The target is a DUF1508 domain-containing protein from Pedobacter. Its binding site is mostly helical, bordered by a strand.

Target sequence: MAKFQIIKDLDNKFHFNLKLKSGDIVLHSADKTAAKISCEKQVELVRANSQFAQRFSRQTDEQGSFFILKDADNQVLARSGYYEYWLDMERSIAAVRSHTHDAEVDDLTTAAKAAALDLVAE

Starting minibinder: KLTLIEVQVILPDSKEALKLARKVLKKIAGKLKPSKKRRKPKVLFSKGDFKLVAENSFPADNDADDDDQDWIFFNTVKLKGKKYKAVGRFANN

In silico complex, binder last:
């Protein structure tokens, strides 16, 4: 029940995340795109490349630890948020690998208006 | 019964440590007991200047049945005085 969510932001750019059944968002697109179809293609690249363990790179900076997913040419496709604990990051990498090949796409660009109101009311 | 699918060695990477960790993990996979609650590191293998220590294991997918999915083992490898992490993925047959 994990889903890719495609979102149109205020700049009229498209991006995606991967949301687990728990509600946790474990992956974000690296780049926003001008066209929805380009974002959908990025999702397909994530599905393909997440099958390879070596395409995940663990990173650390001043804000903490995170991972990036890369293609065969080392181009960044997606990244995580920040983790306080390494084990939680490894759990998220495993979840991405377990779910990306068959996670459905939830196109929030038509539902984004209602979802924005729900986020505010929370 | 677990069988090894793949392993990575990181922090830092090492081809030598990877070769040894893969060989050992493949050999001992059937003896591994997956558990969501691992509290103390446990030496899984030690010979010469190579040591493999299990630290944690967890299911690859928290939403799936424990008996019906892969498991991840997060381990420390010691080789020639250096430490590495080894992340192994195992099929649960």
């Amino acid at each position: 029940m994990a889903k890719f969510q495609i979102i149109k932001d205020l700049d009229n750019k498209f991006h995606f995340n991967l949301k687990l059944k728990s509600g946790d968002i474990v992956l974000h697109s690296a780049d926003k795109t001008a066209a929805k179809i380009s974002c959908e293609k990025q999702v397909e690249l994530v599905r393909a490349n997440s099958q390879f363990a070596q395409r995940f790179s663990r990173q650390t900076d001043e804000q903490g630890s995170f991972f990036i997913l890369k293609d065969a040419d080392n181009q960044v496709l997606a990244r995580s948020g920040y983790y306080e604990y390494w084990l939680d990051m490894e759990r998220s990498i495993a979840a991405v690998r377990s779910h990306t090949h068959d996670a459905e796409v939830d196109d929030l660009t038509t539902a984004a208006k209602a979802a924005a109101l729900d986020l505010v009311a929370e | 019964k677990l069988t090894l699918i793949e392993v990575q060695v990181i922090l830092p990477d090492s081809k030598e440590a990877l070769k040894l960790a893969r060989k050992v993990l493949k050999k001992i996979a059937g003896k591994l007991k997956p558990s969501k609650k691992r509290r103390k590191p446990k030496v899984l293998f030690s010979k010469g200047d190579f040591k493999l220590v299990a630290e944690n294991s967890f299911p690859a997918d928290n939403d799936a049945d424990d008996d019906d999915q892969d498991w991840i083992f997060f381990n420390t490898v010691k080789l020639k005085g250096k430490k590495y992490k080894a992340v192994g993925r195992f099929a649960n047959n």

All structures and binding effects here are computed, not measured. Each mutant is made from, and compared with, the best design so far, and mutations carry forward only where stated.

## I10F and N62E

Binder I10 rests against target R58, while loop residue N62 has no stable contact. Does I10F with N62E raise, lower or preserve binding?

Prediction: Raises it greatly, and both carry forward. F10 still meets target R58, and E62 remains free. Binder K85 and V87 gain contacts with target W86 and E90, respectively, while binder I72 leaves target A94. An aromatic ring may suit arginine's flat end, but neither mutation is tested alone.

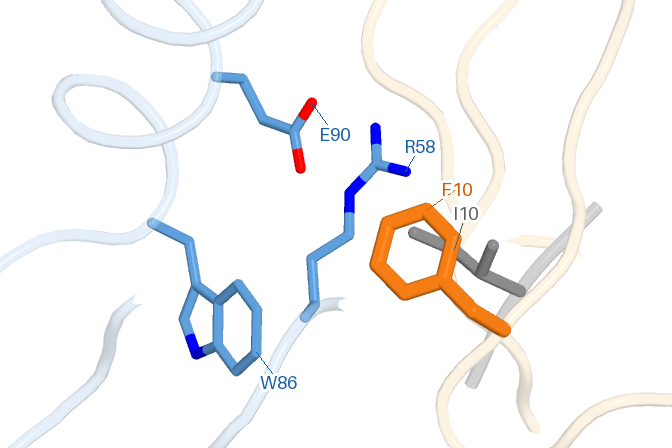
I10F, with the old side chain gray, the new one orange, and target R58, W86 and E90 blue. Here and below, any dashes link polar atoms that lie close in one sampled model; only those that persist from model to model count as bonds in the text.

## L11G and N75F

Binder L11 touches target W86 from a loop, and N75 has no lasting partner. Does L11G with N75F hurt binding?

Prediction: Yes, binding suffers. Neither new residue holds a contact, and binder Q8 loses its hydrogen bond to target R58. Glycine may loosen the loop, though N75F could also be responsible.

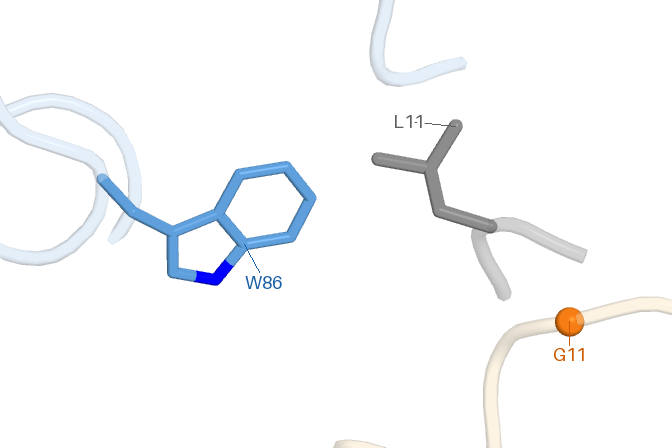
L11G beside target W86.

## F10R and F58I

Binder F10 meets target R58, and binder F58 covers target L87, E90 and R91. Is F10R with F58I likely to make the binder stickier?

Prediction: No, likely far less sticky. No reliable bound structure emerges. Charge repulsion and lost aromatic packing are both plausible causes.

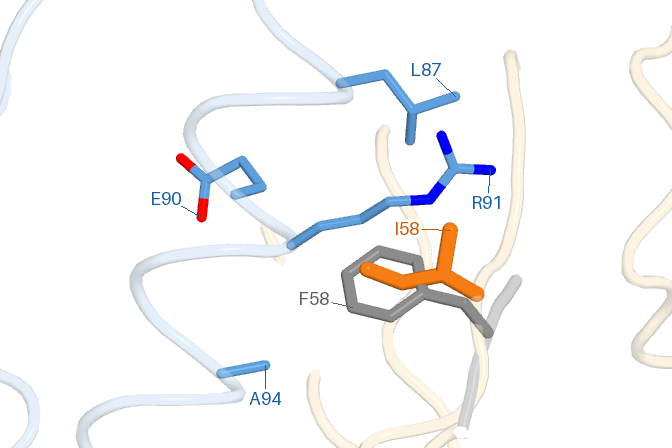
F58I with target L87, E90, R91 and A94.

## K85R

Binder K85 lies against target W86. Would the K85R mutant bind less well than the best design so far?

Prediction: No, about as well. Arginine keeps the contact, suggesting that either long side chain can lie along the ring.

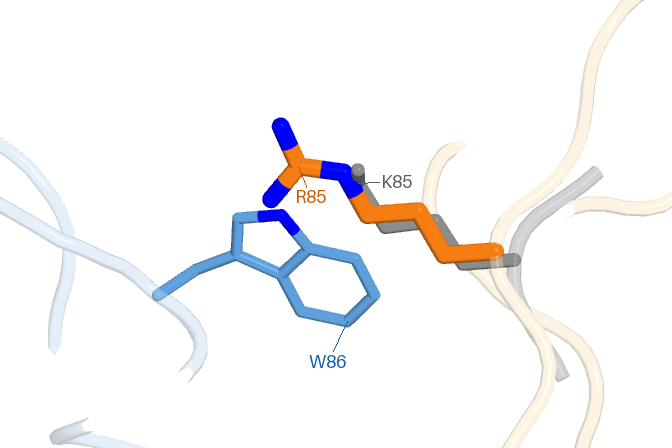
K85R beside target W86.

## F10Y and A60V

Binder F10 contacts target R58, and A60's backbone hydrogen-bonds to target S98. What does F10Y with A60V do to binding?

Prediction: Lowers it. Y10 adds contact with target W86 and a hydrogen bond to target E90, but V60 loses the backbone bond and binder Q8 loses both its hydrogen bonds. The losses seem to outweigh the gains.

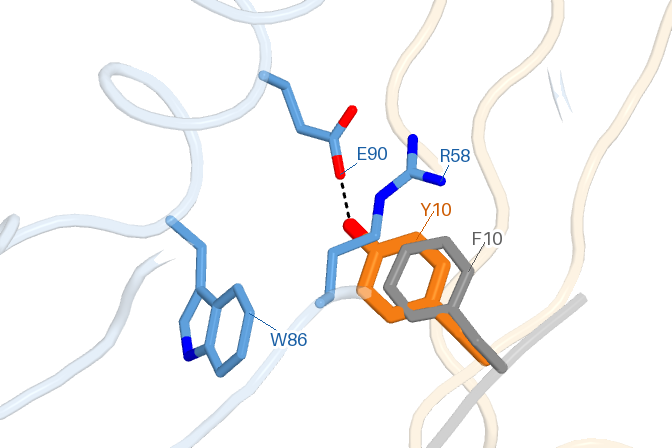
F10Y with target R58, W86 and E90.

## N75F

Binder N75, on the fourth strand, has no consistent target contact. Does N75F alone hurt binding?

Prediction: Yes, it does. F75 finds no partner either, and binder D61 loses its hydrogen bond to target H99, suggesting an indirect effect.

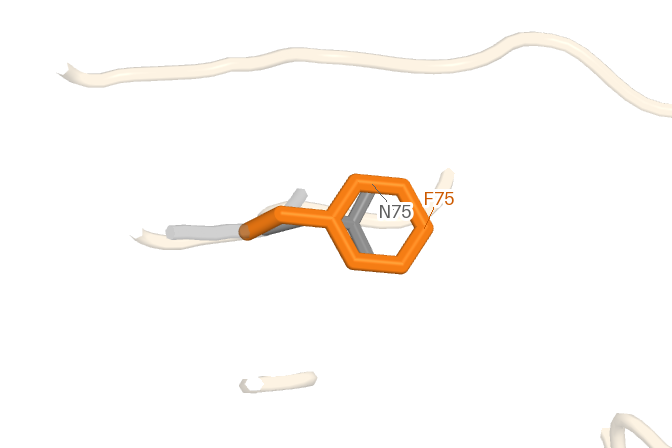
N75F, with no target residue close enough to draw.

## V87W

Binder V87, on the fifth strand, sits against target E90. Is V87W likely to tighten binding?

Prediction: No, binding is likely much weaker. The binder can no longer be placed with confidence, perhaps because tryptophan is too bulky for this space.

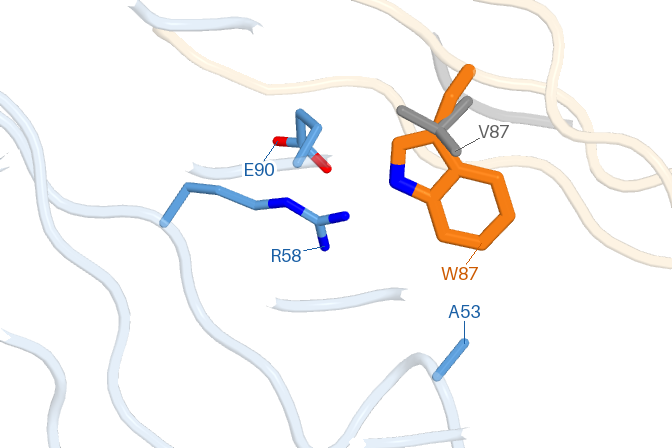
V87W with target A53, R58 and E90.

## E6Y

Binder E6, on the first strand, forms a salt bridge with target R97. Would the E6Y mutant bind less well?

Prediction: Yes, less well. Y6 touches target A53 and hydrogen-bonds to target R97, and the binder shifts. Accommodating a large neutral ring may disturb the fit.

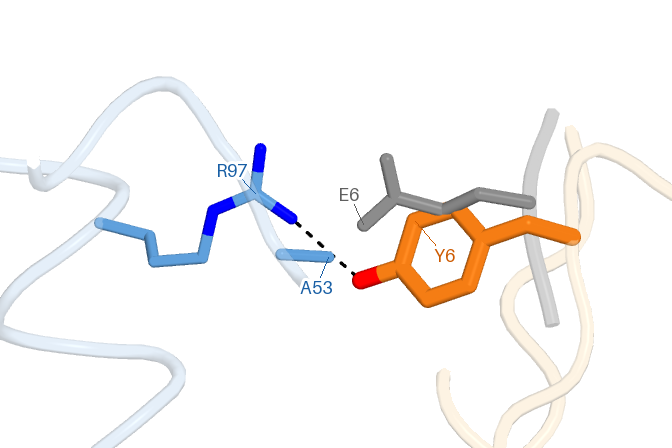
E6Y with target A53 and R97.

## E6D

E6D shortens the binder side chain paired with target R97. Does it raise, lower or preserve binding?

Prediction: Lowers it. D6 keeps the salt bridge and touches target A53, but binder Q8 loses both hydrogen bonds. In this design, bridging with a shorter side chain may pull its neighbors out of position.

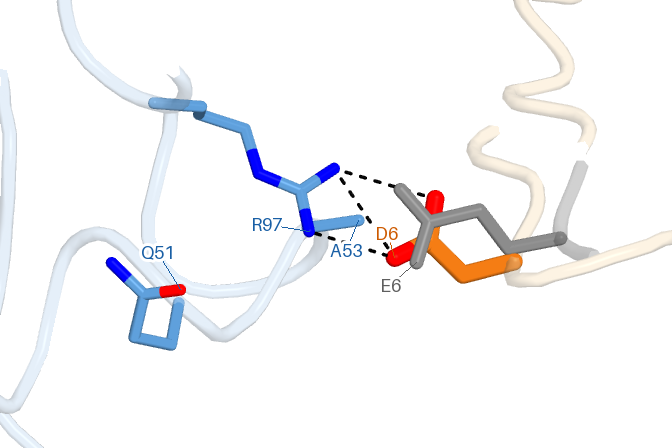
E6D with target Q51, A53 and R97.

## Q8Y and K85I

Binder Q8 hydrogen-bonds to target R58 and the backbone of target A53, while K85 leans on target W86. Does Q8Y with K85I harm binding?

Prediction: Yes, severely. There is no dependable model of the complex. Tyrosine probably cannot reproduce glutamine's bonds, though K85I may contribute.

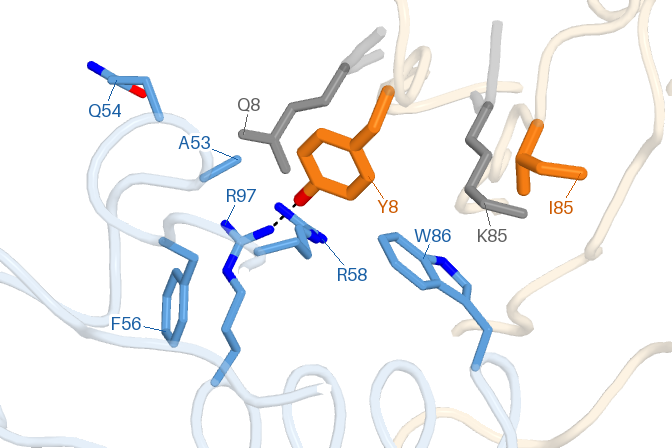
Q8Y and K85I with target residues including A53, R58 and W86.

## F74L

Binder F74, on the fourth strand, touches target E90. Is F74L likely to make the binder stickier?

Prediction: Yes, likely much stickier, and it carries forward. L74 contacts target W86, L87 and E90, and binder F58 gains target A94, although binder L11 leaves target W86. The smaller, branched side chain may let the sheet settle better against the helix.

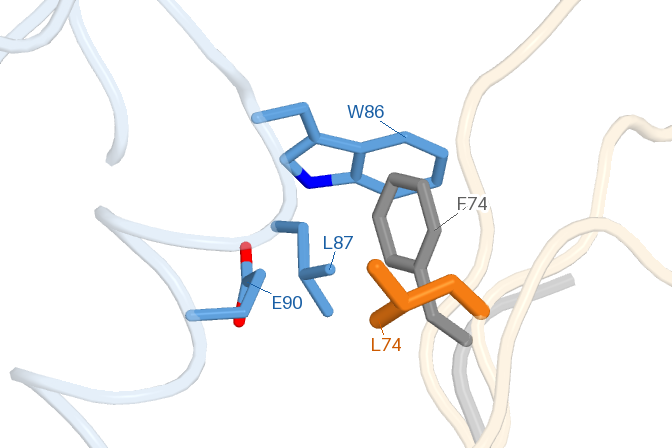
F74L with target W86, L87 and E90.

## F10R

Binder F10 now touches both R58 and W86 of the target. Would the F10R mutant bind less well than the best design so far?

Prediction: Yes, less well. R10 stays against target R58 but loses W86, and binder Q8's hydrogen bonds disappear. Repulsion between the two arginines is a likely cause.

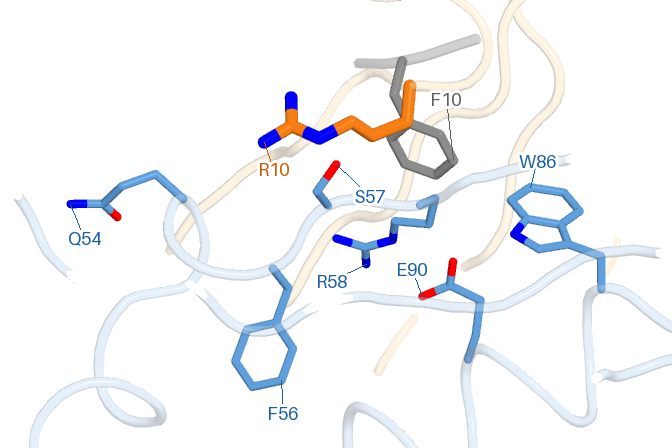
F10R with target residues including R58, W86 and E90.

## Q8Y and D61T

Binder Q8 bonds to target A53 and R58, while D61 touches target S98 and hydrogen-bonds to target H99. How does Q8Y with D61T affect binding?

Prediction: Lowers it sharply. Y8 lies against target A53 and Q54 without hydrogen bonds, and T61 only grazes target S98. Losing polar anchors in two places probably explains the drop.

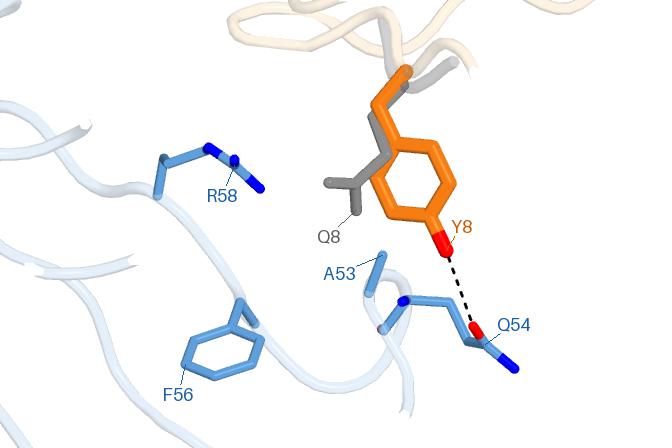
Q8Y with target A53, Q54, F56 and R58.

## Q8D and A60L

Binder Q8 bonds to target A53 and R58, and A60's backbone to target S98. Does Q8D with A60L hurt binding?

Prediction: Yes, binding suffers. D8 gains a salt bridge with target R58, but the hydrogen bonds to target A53, S98 and H99 vanish. Leucine, like valine, may be too bulky at binder position 60, though neither is tested alone.

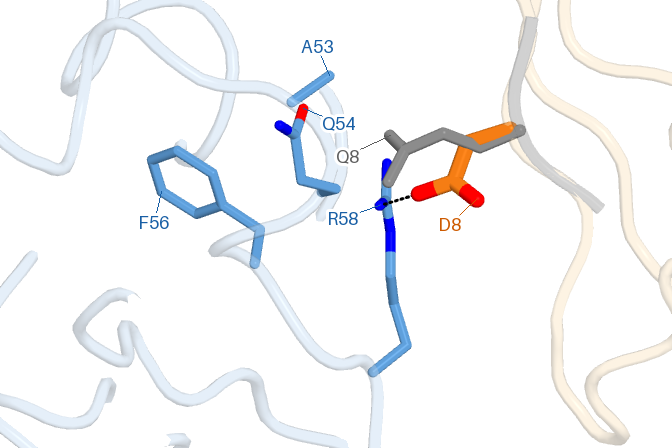
Q8D with target A53, Q54, F56 and R58.

## L11Y and A86F

Binder L11 now only brushes target R58 and T60, as binder A86 does target W86. Is L11Y with A86F likely to strengthen binding?

Prediction: No, it likely weakens it greatly. Y11 holds no contact, and F86 still hardly reaches target W86. The contacts do not explain so large a loss.

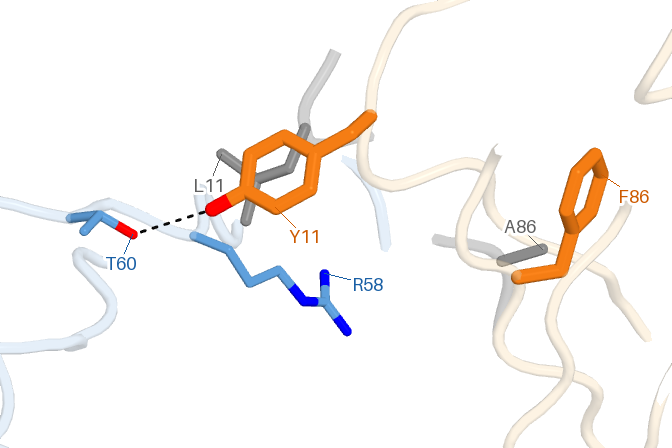
L11Y and A86F with target R58 and T60.

## E6D with L74 in place

Binder E6 still pairs with target R97. Would the E6D mutant bind less well in this setting?

Prediction: No, about as well. D6 only skims target A53 and R97, but binder Q8 keeps its hydrogen bonds this time. Those may matter more than the salt bridge.

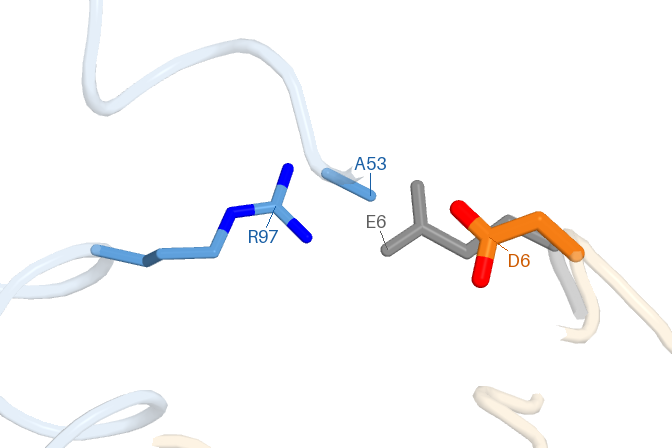
E6D with target A53 and R97.

## K85R with L74 in place

Binder K85 still rests on target W86. Does K85R now raise, lower or preserve binding?

Prediction: Preserves it. R85 keeps that contact, and binder L11 picks up target Q59. The two positive side chains again seem interchangeable.

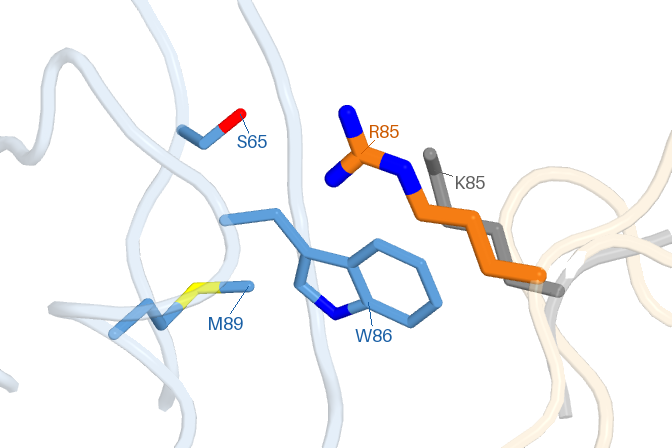
K85R with target S65, W86 and M89.

## R38F and E55Y

Binder R38, in a loop, lightly touches target L87, and E55, on the third strand, grazes target W86. Does R38F with E55Y hurt binding?

Prediction: Yes, badly. No trustworthy bound arrangement emerges, so contacts cannot show why. Two new rings may crowd the edge of the interface.

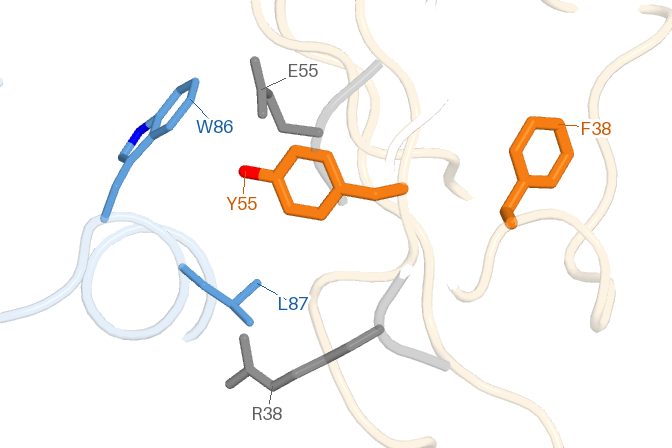
R38F and E55Y laid onto the earlier design's pose, with target W86 and L87.

## K85Y

K85Y puts a ring where the binder's lysine meets target W86. Is it likely to make the binder stickier?

Prediction: No, likely unchanged. Y85 keeps the contact, and binder E55 also settles against target W86. Positive charge appears unnecessary here.

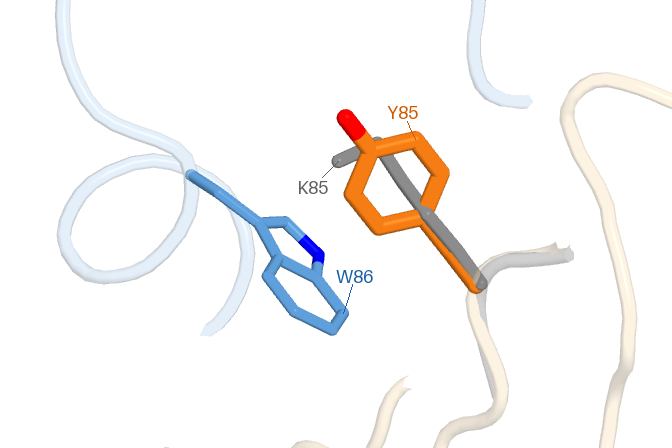
K85Y beside target W86.

## Which design ranks highest?

The best design overall carries I10F, N62E and F74L, and is predicted to bind far better than the start, with a confidently modelled interface.

Final sequence: KLTLIEVQVFLPDSKEALKLARKVLKKIAGKLKPSKKRRKPKVLFSKGDFKLVAENSFPADEDADDDDQDWIFLNTVKLKGKKYKAVGRFANN

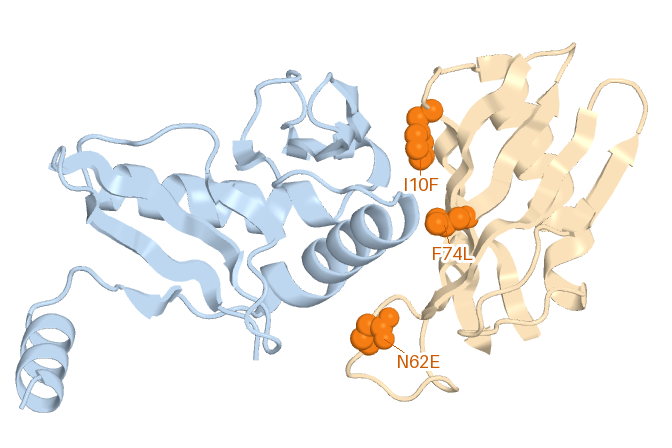
The final complex, with the target pale blue, the binder pale orange and the changed side chains as orange spheres.

## What does this target want from a binder?

The predictions favor well-fitted nonpolar packing along the target helix from W86 to A94. On the binder, that means leucine over phenylalanine at 74, valine over tryptophan at 87, and probably keeping F58. At binder position 10, they favor phenylalanine against target R58 and W86.

Around this core, they favor preserving hydrogen bonds from binder Q8 to target A53 and R58, from binder A60's backbone to target S98, and from binder D61 to target H99, although these positions are changed only in double mutants. Glutamate is the safest choice at binder position 6, facing target R97, while position 85 accepts lysine, arginine or tyrosine.

The predictions argue against a positive charge facing target R58, and against adding aromatic bulk where the binder makes little contact, as in N75F and the paired mutations at 11 and 86 or 38 and 55.